Side-chain substitutions in a nanobody against a winged helix protein

The target was a winged helix domain-containing protein from Paracoccaceae, possibly a single domain of it: MGKPQTWDRVIWTQISTDGTIGKFTTTAGETWALRALIAAGNEGLRPTDGAEGRFALLVEKLRALGVQIDSTSQAAGANVRTGFRLMGTVERFR

The starting nanobody, numbered sequentially along the chain, was: QVQLVESGGGLVQAEGSLRLSCLVSGDVSDVLSIGWYRQAPGKQREFVARIILGTLLDYADSVRGRFTISKDNSKKTLYLQMGSLQPEDTAVYYCRLKTSRIYWGQGTQVTVSS

The two are predicted to dock like this:
């Protein structure tokens, strides 16, 4: 259970919510998490079945790269569960 | 062309169980997600459960712990095992596949009586 492999790097273009355009490079694990957020869309993603901690770590790494990811709140009985939702627009550069 | 055909719906008493199936046919590539949505009378269609990127399971809070999504790639079939069913689970259940496009099945009726 190691860290993401650097040989699987992917370059992305991001248009931030304020219109700022940027690029960033993801490792394999970061790419997987980013693609999961893209697939989840506006509903956001609340990982289950043991994936919660790993996904949260990858979200932190994506945020460190400048990727805009918002925390979303959904009711879960008496408590609020945190989900993650990609903000702005990202596209694979290559 | 891609087609989704749901089956397994029916009438069940509260606390009962059902298993829904969704057969995927056609040439499918680059699947982002596959899952289940439902629509009760007079309500908007709502998310139930999905598999993202073939591995990540995602459930609506209202069904977490009671429903289990799974797939059998050899049979090209998505399943929803529904347990502890309640009258509020009554709805038409739809299979949804997301690639570059979104595909819906025709739906299967689930009715839970008290």
């Amino acid at each position: 259970m190691g860290k993401p492999q650097t040989w699987d790097r992917v370059i992305w273009t991001q248009i931030s919510t304020d219109g700022t355009i940027g690029k960033f490079t993801t490792t394999a694990g970061e790419t997987w998490a980013l693609r999961a957020l893209i697939a989840a869309g506006n509903e956001g993603l609340r990982p289950t079945d043991g994936a919660e901690g790993r996904f949260a770590l990858l979200v932190e790494k994506l945020r460190a790269l400048g990727v805009q990811i918002d925390s979303t709140s959904q009711a879960a009985g008496a408590n609020v569960r945190t989900g993650f939702r990609l903000m702005g627009t990202v596209e694979r550069f290559r | 062309q891609v087609q989704l055909v749901e089956s397994g719906g029916g009438l069940v008493q509260a606390e009962g169980s059902l298993r829904l199936s969704c057969l995927v046919s056609g040439d499918v590539s680059d699947v982002l997600s596959i899952g289940w949505y439902r629509q009760a009378p007079g309500k908007q269609r709502e998310f139930v459960a999905r598999i993202i990127l073939g591995t990540l399971l995602d459930y609506a809070d209202s069904v977490r712990g009671r429903f289990t999504i799974s797939k059998d790639n050899s049979k090209k079939t998505l399943y929803l095992q529904m347990g502890s069913l309640q009258p509020e689970d009554t709805a038409v259940y739809y299979c949804r596949l997301k690639t570059s496009r979104i595909y819906w099945g025709q739906g299967t009726q689930v009715t839970v009586s008290s």

All structures and changes in binding were predicted by computation, and none was confirmed by measurement.

Trial 1 introduced L57N+Y59F+R96V into the starting nanobody, the first template. Predicted binding by this variant surpassed that of the template. In the binder's CDR2, L57 had made a backbone hydrogen bond to target T48, whereas N57 only grazed that residue. Binder Y59 had brushed target T48 and D49, and F59 brushed R46 instead. Position 96 in CDR3 had no lasting contact either way, and binder R64 lost its packing against T48. These contacts did not explain the gain, and no single substitution could be credited. All three were carried forward as the new template.

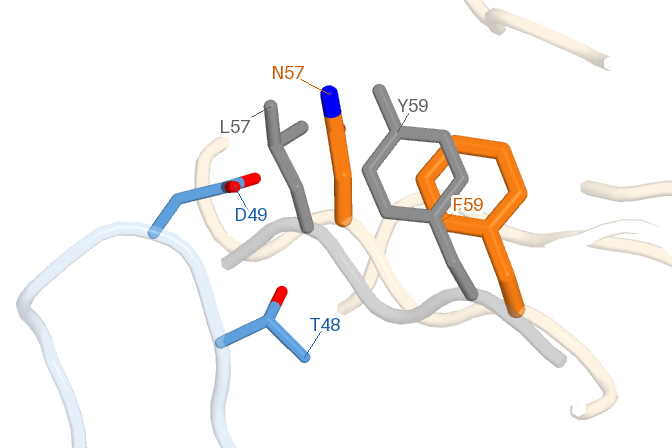
L57N and Y59F are shown near target T48 and D49, with old side chains in gray, new ones in orange and target residues in blue. Only one of the repeated predictions is pictured each time, with dashes for its possible hydrogen bonds; some don't hold up in repeat predictions, and the text doesn't count them.

Trial 2 tested L32W alone, and the prediction was a large regression from the template. Binder L32, in CDR1, had rested against A39 on a target helix. With tryptophan there, the variant could not be placed reliably on the target. The much larger ring may have been hard to accommodate among this template's other side chains. The template was kept.

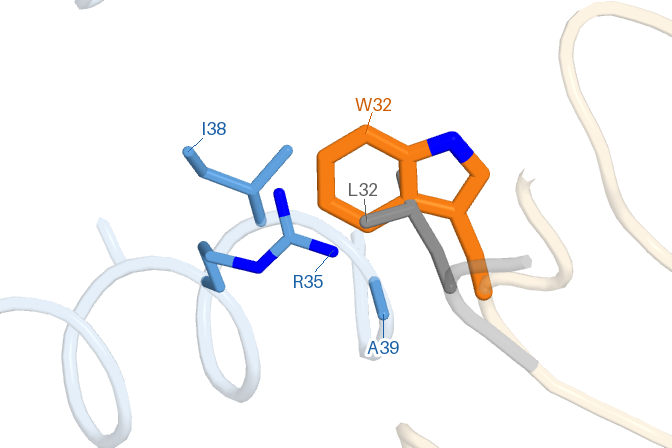
L32W is shown beside target R35, I38 and A39.

Trial 3 combined L32W+L53Q+N57L, and binding was expected to decrease relative to the template. This time the binder's tryptophan found a place, lying against target R35, I38 and A39. Binder L53 had covered target W32, R35 and A36, while Q53 lay along R35 and hydrogen-bonded to it and to the backbone of target W32. Binder L57 only skimmed target R46, P47 and T48. Meanwhile, binder K98 lost its hydrogen bond to the backbone of target A39. That loss may have mattered, but the blame could not be assigned, and the set was dropped.

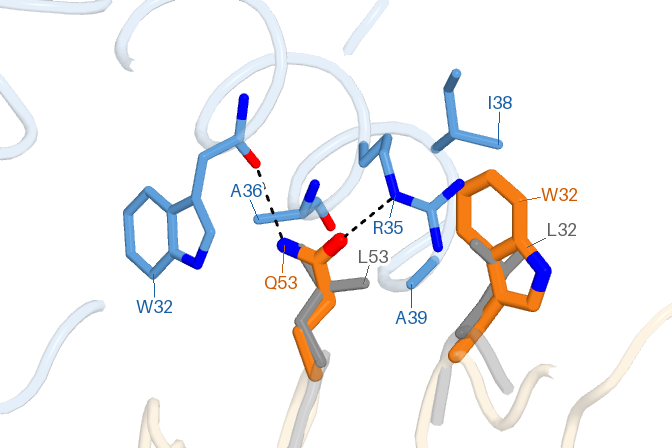
L53Q and L32W are shown with target W32, R35, A36, I38 and A39.

Trial 4 made R50Y+L56M+D58L, and the modelled grip on the target loosened greatly. No trustworthy arrangement of the complex emerged. In the template, binder R50 had formed a salt bridge with target E43 and hydrogen bonds to the backbone of A40 and G44. Binder L56 had leaned on target W32, and D58 on target L45. Tyrosine cannot supply arginine's positive charge or its spread of hydrogen-bond donors, so losing R50 was a plausible cause, though it was not tested alone. The template stood.

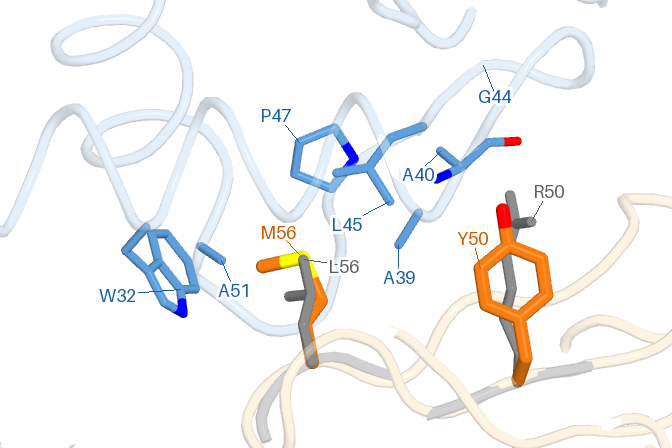
R50Y and L56M, laid onto the template's pose, are shown with target W32, A39, A40, G44 and L45.

Trial 5 brought in S33F+L53Y+N57T. Predicted binding by this variant trailed far behind that of the template, and its position on the target was uncertain. Binder S33 and N57 had made only glancing contact with target A39 and T48, respectively, but L53 had sat against target W32, R35 and A36. Placing two aromatic rings along the same target helix may have crowded it. None of the substitutions was retained.

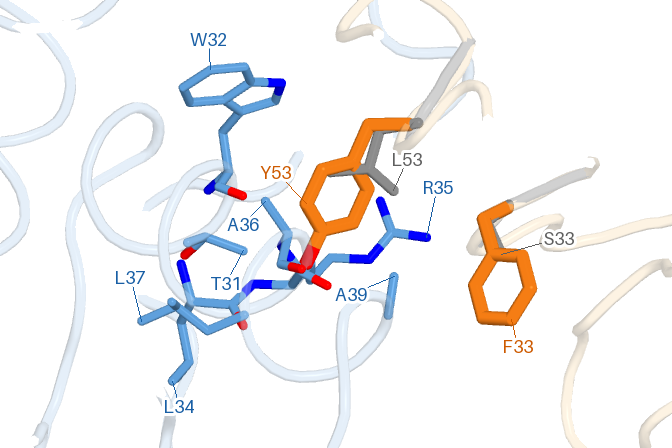
L53Y and S33F, laid onto the template's pose, are shown with target W32, R35, A36 and A39.

Trial 6 tested D58T alone, which was computed to be a regression from the template. Binder D58 had packed against L45 in a target loop, whereas T58 only brushed L45, R46 and T48. The binder's framework residue F47 also lost its contact with target E43. Threonine branches close to the backbone and lacks aspartate's charge, and either difference could have disturbed the fit along this loop. Aspartate stayed.

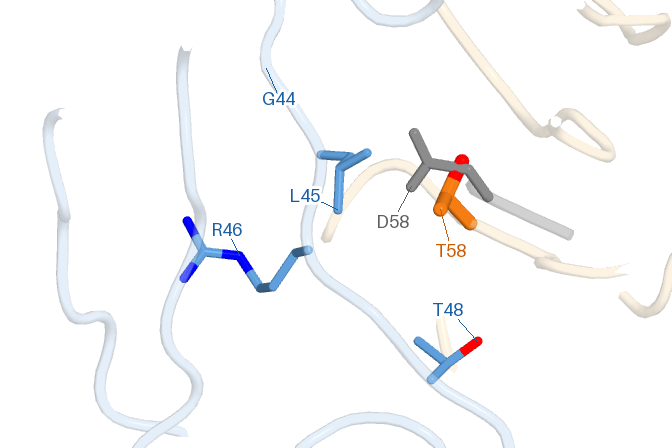
D58T is shown beside target G44, L45, R46 and T48.

Trial 7 made S33T+L53S+L56F, and binding was expected to fall far below that of the template. The model gave no dependable complex. Binder L53 and L56 had both touched target W32, so this set altered two neighbors of the same ring, shrinking one and enlarging the other. Serine probably left that surface poorly covered, although the parts played by F56 and T33 could not be separated out. The template was unchanged.

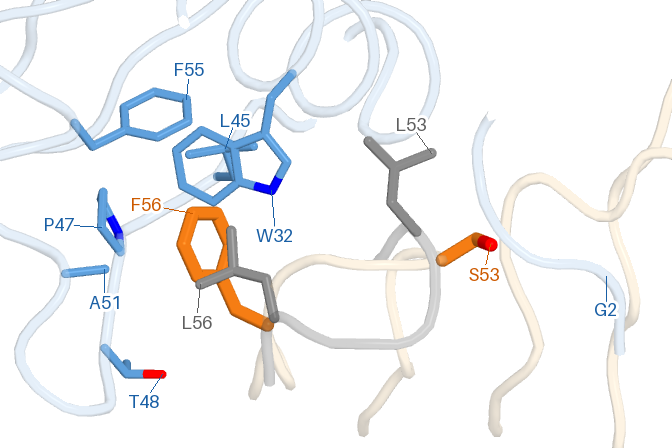
L56F and L53S are shown with target W32, L45, P47 and F55.

Trial 8 introduced L32D+D58N+F59L, and the predicted grip loosened sharply, with no settled binding position. Binder L32 had lain against target A39, D58 against L45, and F59 lightly against R46. Aspartate at position 32 would have put a charge next to alanine's methyl group, which offers nothing to make up for the water that the charge must shed. That was one possible cause among the three substitutions, and all were discarded.

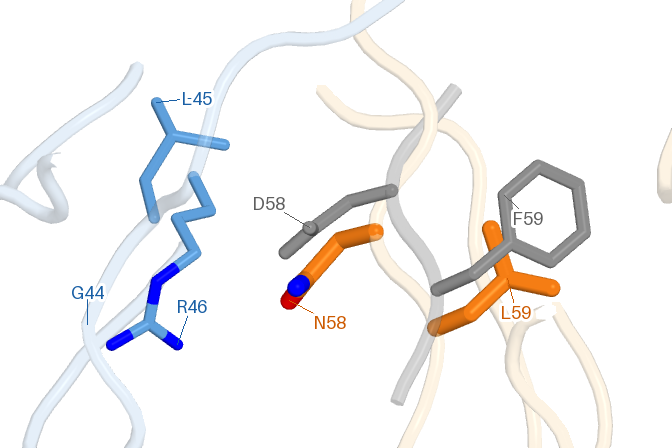
D58N and F59L are shown with target G44, L45 and R46.

Trial 9 tried D30W+S33F+N57Y. Predicted binding by this variant trailed that of the template. Binder D30 had formed a salt bridge with target R35, while W30 found no stable partner. There were gains, as binder F33 settled against target A39, Y57 made a backbone hydrogen bond to T48, and L56 reached target F55. However, binder F47 lost its contact with E43, and K98 its hydrogen bond to the A39 backbone. The new contacts apparently did not repay the lost ones, and the template was kept.

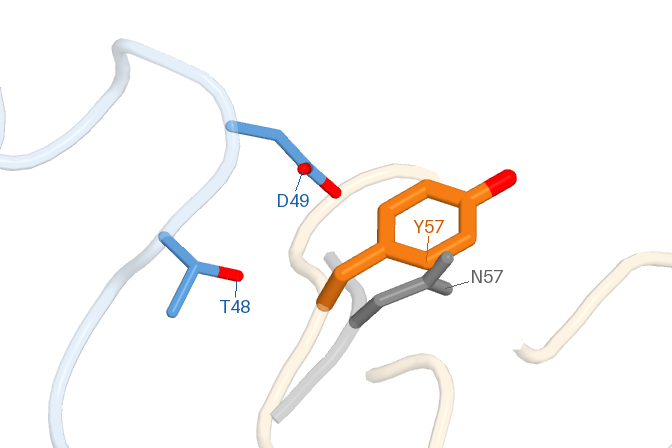
N57Y is shown beside target T48 and D49.

Trial 10 made D30E+S33A+L53S, for which the prediction was a large regression. The variant had no reliable placement. Glutamate kept the charge that binder D30 had offered target R35, though on a longer arm, and alanine was a small change at position 33. That left L53S, which removed most of the side chain facing target W32, R35 and A36, as the likeliest cause. It had also been present in trial 7, but was not isolated in either. The set was dropped.

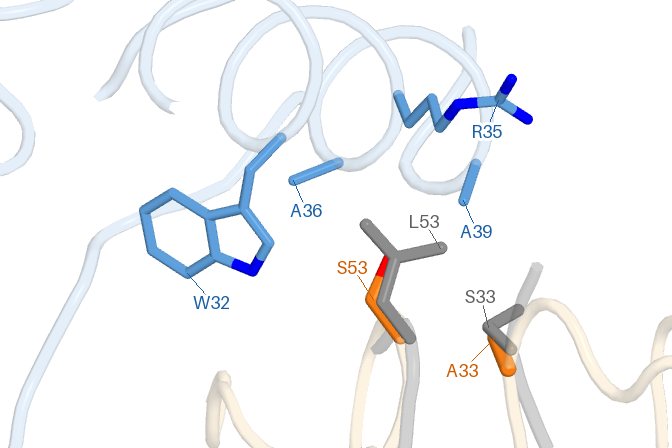
L53S and S33A are shown with target W32, R35, A36 and A39.

Trial 11 introduced S29F+N57L+I102E, and binding was expected to stay about level with the template. Binder positions 29, in CDR1, and 102, in CDR3, had no persistent contact with the target before or after. L57 grazed target T48 much as N57 had. Even large changes in chemistry seemed to matter little at or beyond the rim of the interface. The template remained as it was.

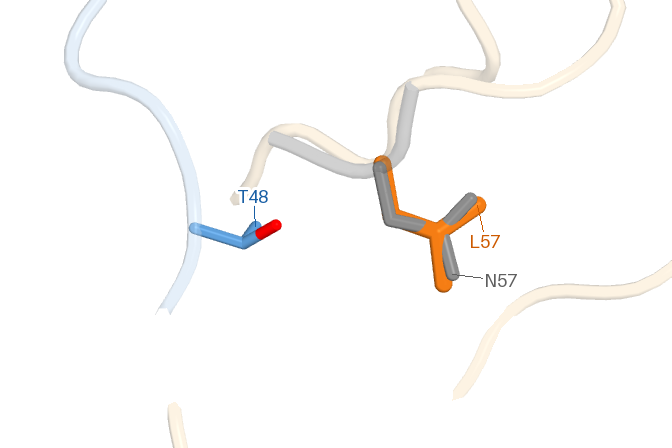
N57L is shown beside target T48.

Trial 12 combined L32E+L53V+L56W, and the computed grip loosened greatly. No credible complex was obtained. All three binder leucines had touched the target helix running through W32 and A39. Glutamate brought a charge toward A39, valine shortened the reach toward R35 and A36, and tryptophan added bulk beside target W32. Any of these could have spoiled the fit, and none was carried forward.

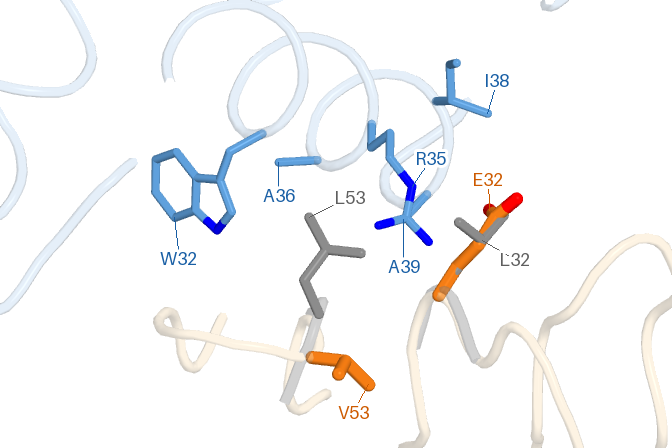
L53V and L32E, laid onto the template's pose, are shown with target W32, R35, A36, I38 and A39.

Trial 13 tested L53D alone. Predicted binding by this variant fell far short of the template's, and the model could not settle on a pose. Aspartate might have seemed a natural partner for target R35, but binder L53 had also covered target W32 and A36. A short, charged side chain probably suited this largely nonpolar patch badly. Here the loss could be assigned to a single substitution, and leucine was kept.

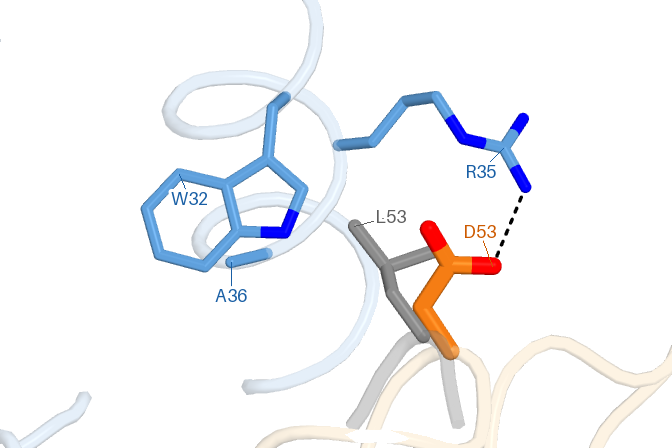
L53D is shown beside target W32, R35 and A36.

Trial 14 made S33L+R50F+L53D, and the prediction was a large regression, again without a dependable pose. Phenylalanine could replace neither the salt bridge from binder R50 to target E43 nor its hydrogen bonds to the target backbone. Since L53D had been enough by itself to cause such a loss, however, the trial said little about R50F or S33L. The template stood.

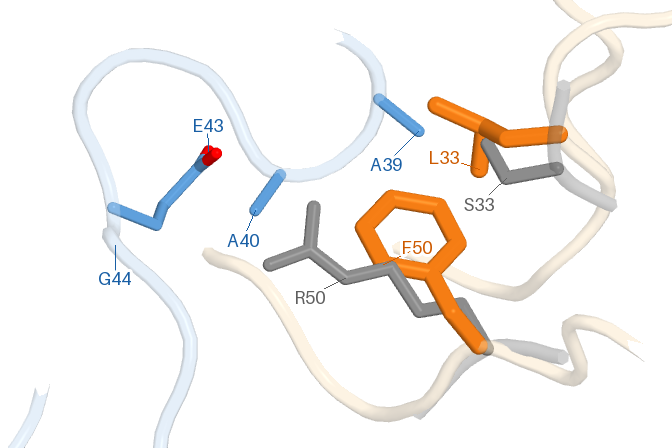
R50F and S33L, laid onto the template's pose, are shown with target A39, A40, E43 and G44.

Trial 15 introduced I52L+L53Q+N57L, and binding was expected to increase relative to the template. Binder I52 had contacted target A36, A39 and A40, while L52 kept the first two and exchanged A40 for L45, bridging helix and loop. Q53 preserved leucine's packing against target W32, R35 and A36 and added hydrogen bonds to W32 and R35. Being longer than aspartate and uncharged, glutamine could apparently cover the patch and still reach polar partners.

Binder L57 now sat properly against target T48, as did F59, while L32 reached target R35 and L56 reached target F55. L53Q and N57L had both appeared in trial 3 without a net gain, so their value probably depended on their neighbors. All three substitutions entered the new template.

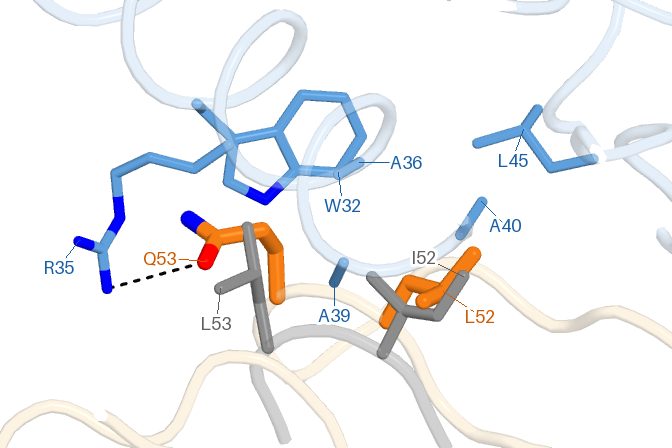
L53Q and I52L are shown with target W32, R35, A36, A39, A40 and L45.

Trial 16 made L32F+Q53L+T55F, and the modelled grip loosened greatly, leaving the binder's position in doubt. Returning to leucine removed the hydrogen bonds of Q53, but leucine had been tolerated in earlier templates, so this was unlikely to be the whole explanation. The new rings, at position 32 beside target R35 and at position 55, where threonine had grazed target W32, may also have fitted poorly. The set was not retained.

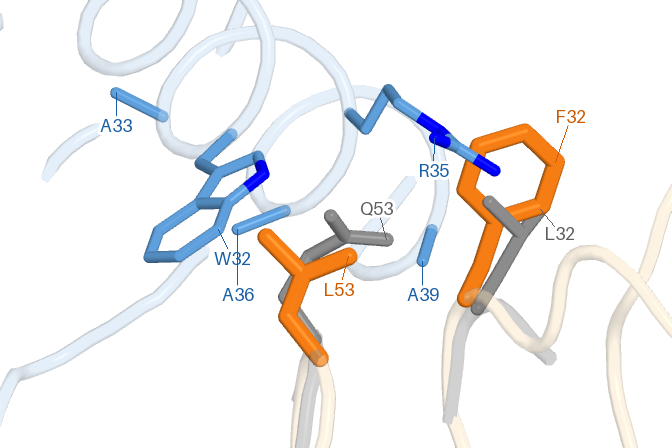
Q53L and L32F are shown with target W32, A33, R35, A36 and A39.

Trial 17 tested L32W alone on the current template. Predicted binding by this variant far surpassed that of the template. Binder L32 had rested only on target R35, whereas the tryptophan spread across R35, I38 and A39, and binder Q53 gained a hydrogen bond to the backbone of target W32. The broad ring seemed well suited to the arginine's long flank and the nonpolar surface beside it, and it was kept.

The same substitution had been strongly unfavorable in trial 2. Moreover, this variant differed from that of trial 3 only by I52L, so leucine at binder position 52 made the difference between those two. Perhaps it let the binder sit in a way that suited the ring.

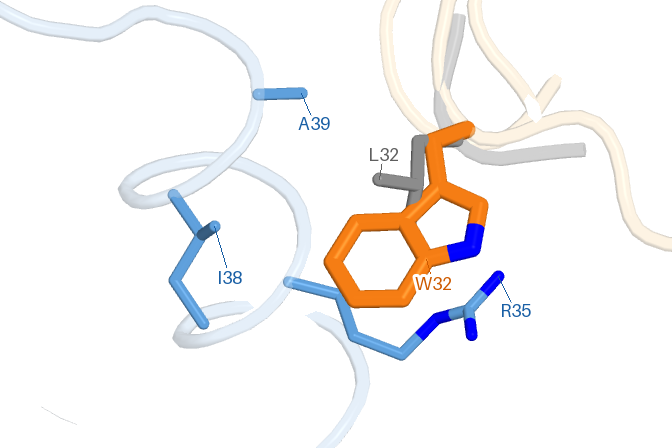
L32W is shown against target R35, I38 and A39.

The trial 17 variant was the best design overall, with a confidently modelled interface and predicted binding far better than at the start. It carried L32W+I52L+L53Q+Y59F+R96V, position 57 having returned to its original leucine.

Its sequence was: QVQLVESGGGLVQAEGSLRLSCLVSGDVSDVWSIGWYRQAPGKQREFVARILQGTLLDFADSVRGRFTISKDNSKKTLYLQMGSLQPEDTAVYYCVLKTSRIYWGQGTQVTVSS

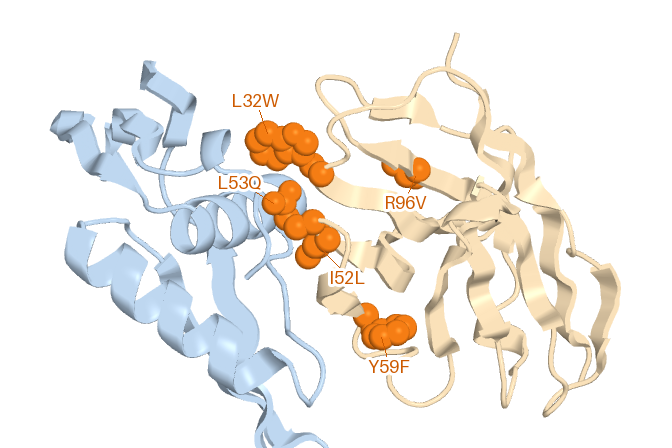
The whole final complex is shown with the target in pale blue, the binder in pale orange and the side chains that differ from the start as orange spheres.

The predictions favored a binder that covered the target helix from W32 to A40 and the adjoining loop from E43 to T48. On the helix, they favored tryptophan at binder position 32 over R35, I38 and A39, in company with leucine at 52 between A39 and L45. At position 53 they favored a side chain able to cover target W32, R35 and A36, with glutamine also supplying hydrogen bonds. Binder L56 lay among target W32, L45, P47 and F55, and the nonpolar L57 and F59 met T48.

Polar contacts surrounded this packing. Binder D30 paired with target R35, R50 with E43, and D61 with R46, while D58 and K98 hydrogen-bonded to the backbone of R46 and A39, respectively. The predictions favored keeping these residues, although only D58 was tested by itself.

The clearest things to avoid were aspartate at binder position 53, threonine at 58, and tryptophan at 32 without its supporting neighbors. Acidic residues at 32, serine, valine or tyrosine at 53, and aromatic residues at 50 or 56 appeared only in combinations with poor predicted binding, which made them suspect without establishing their individual effects.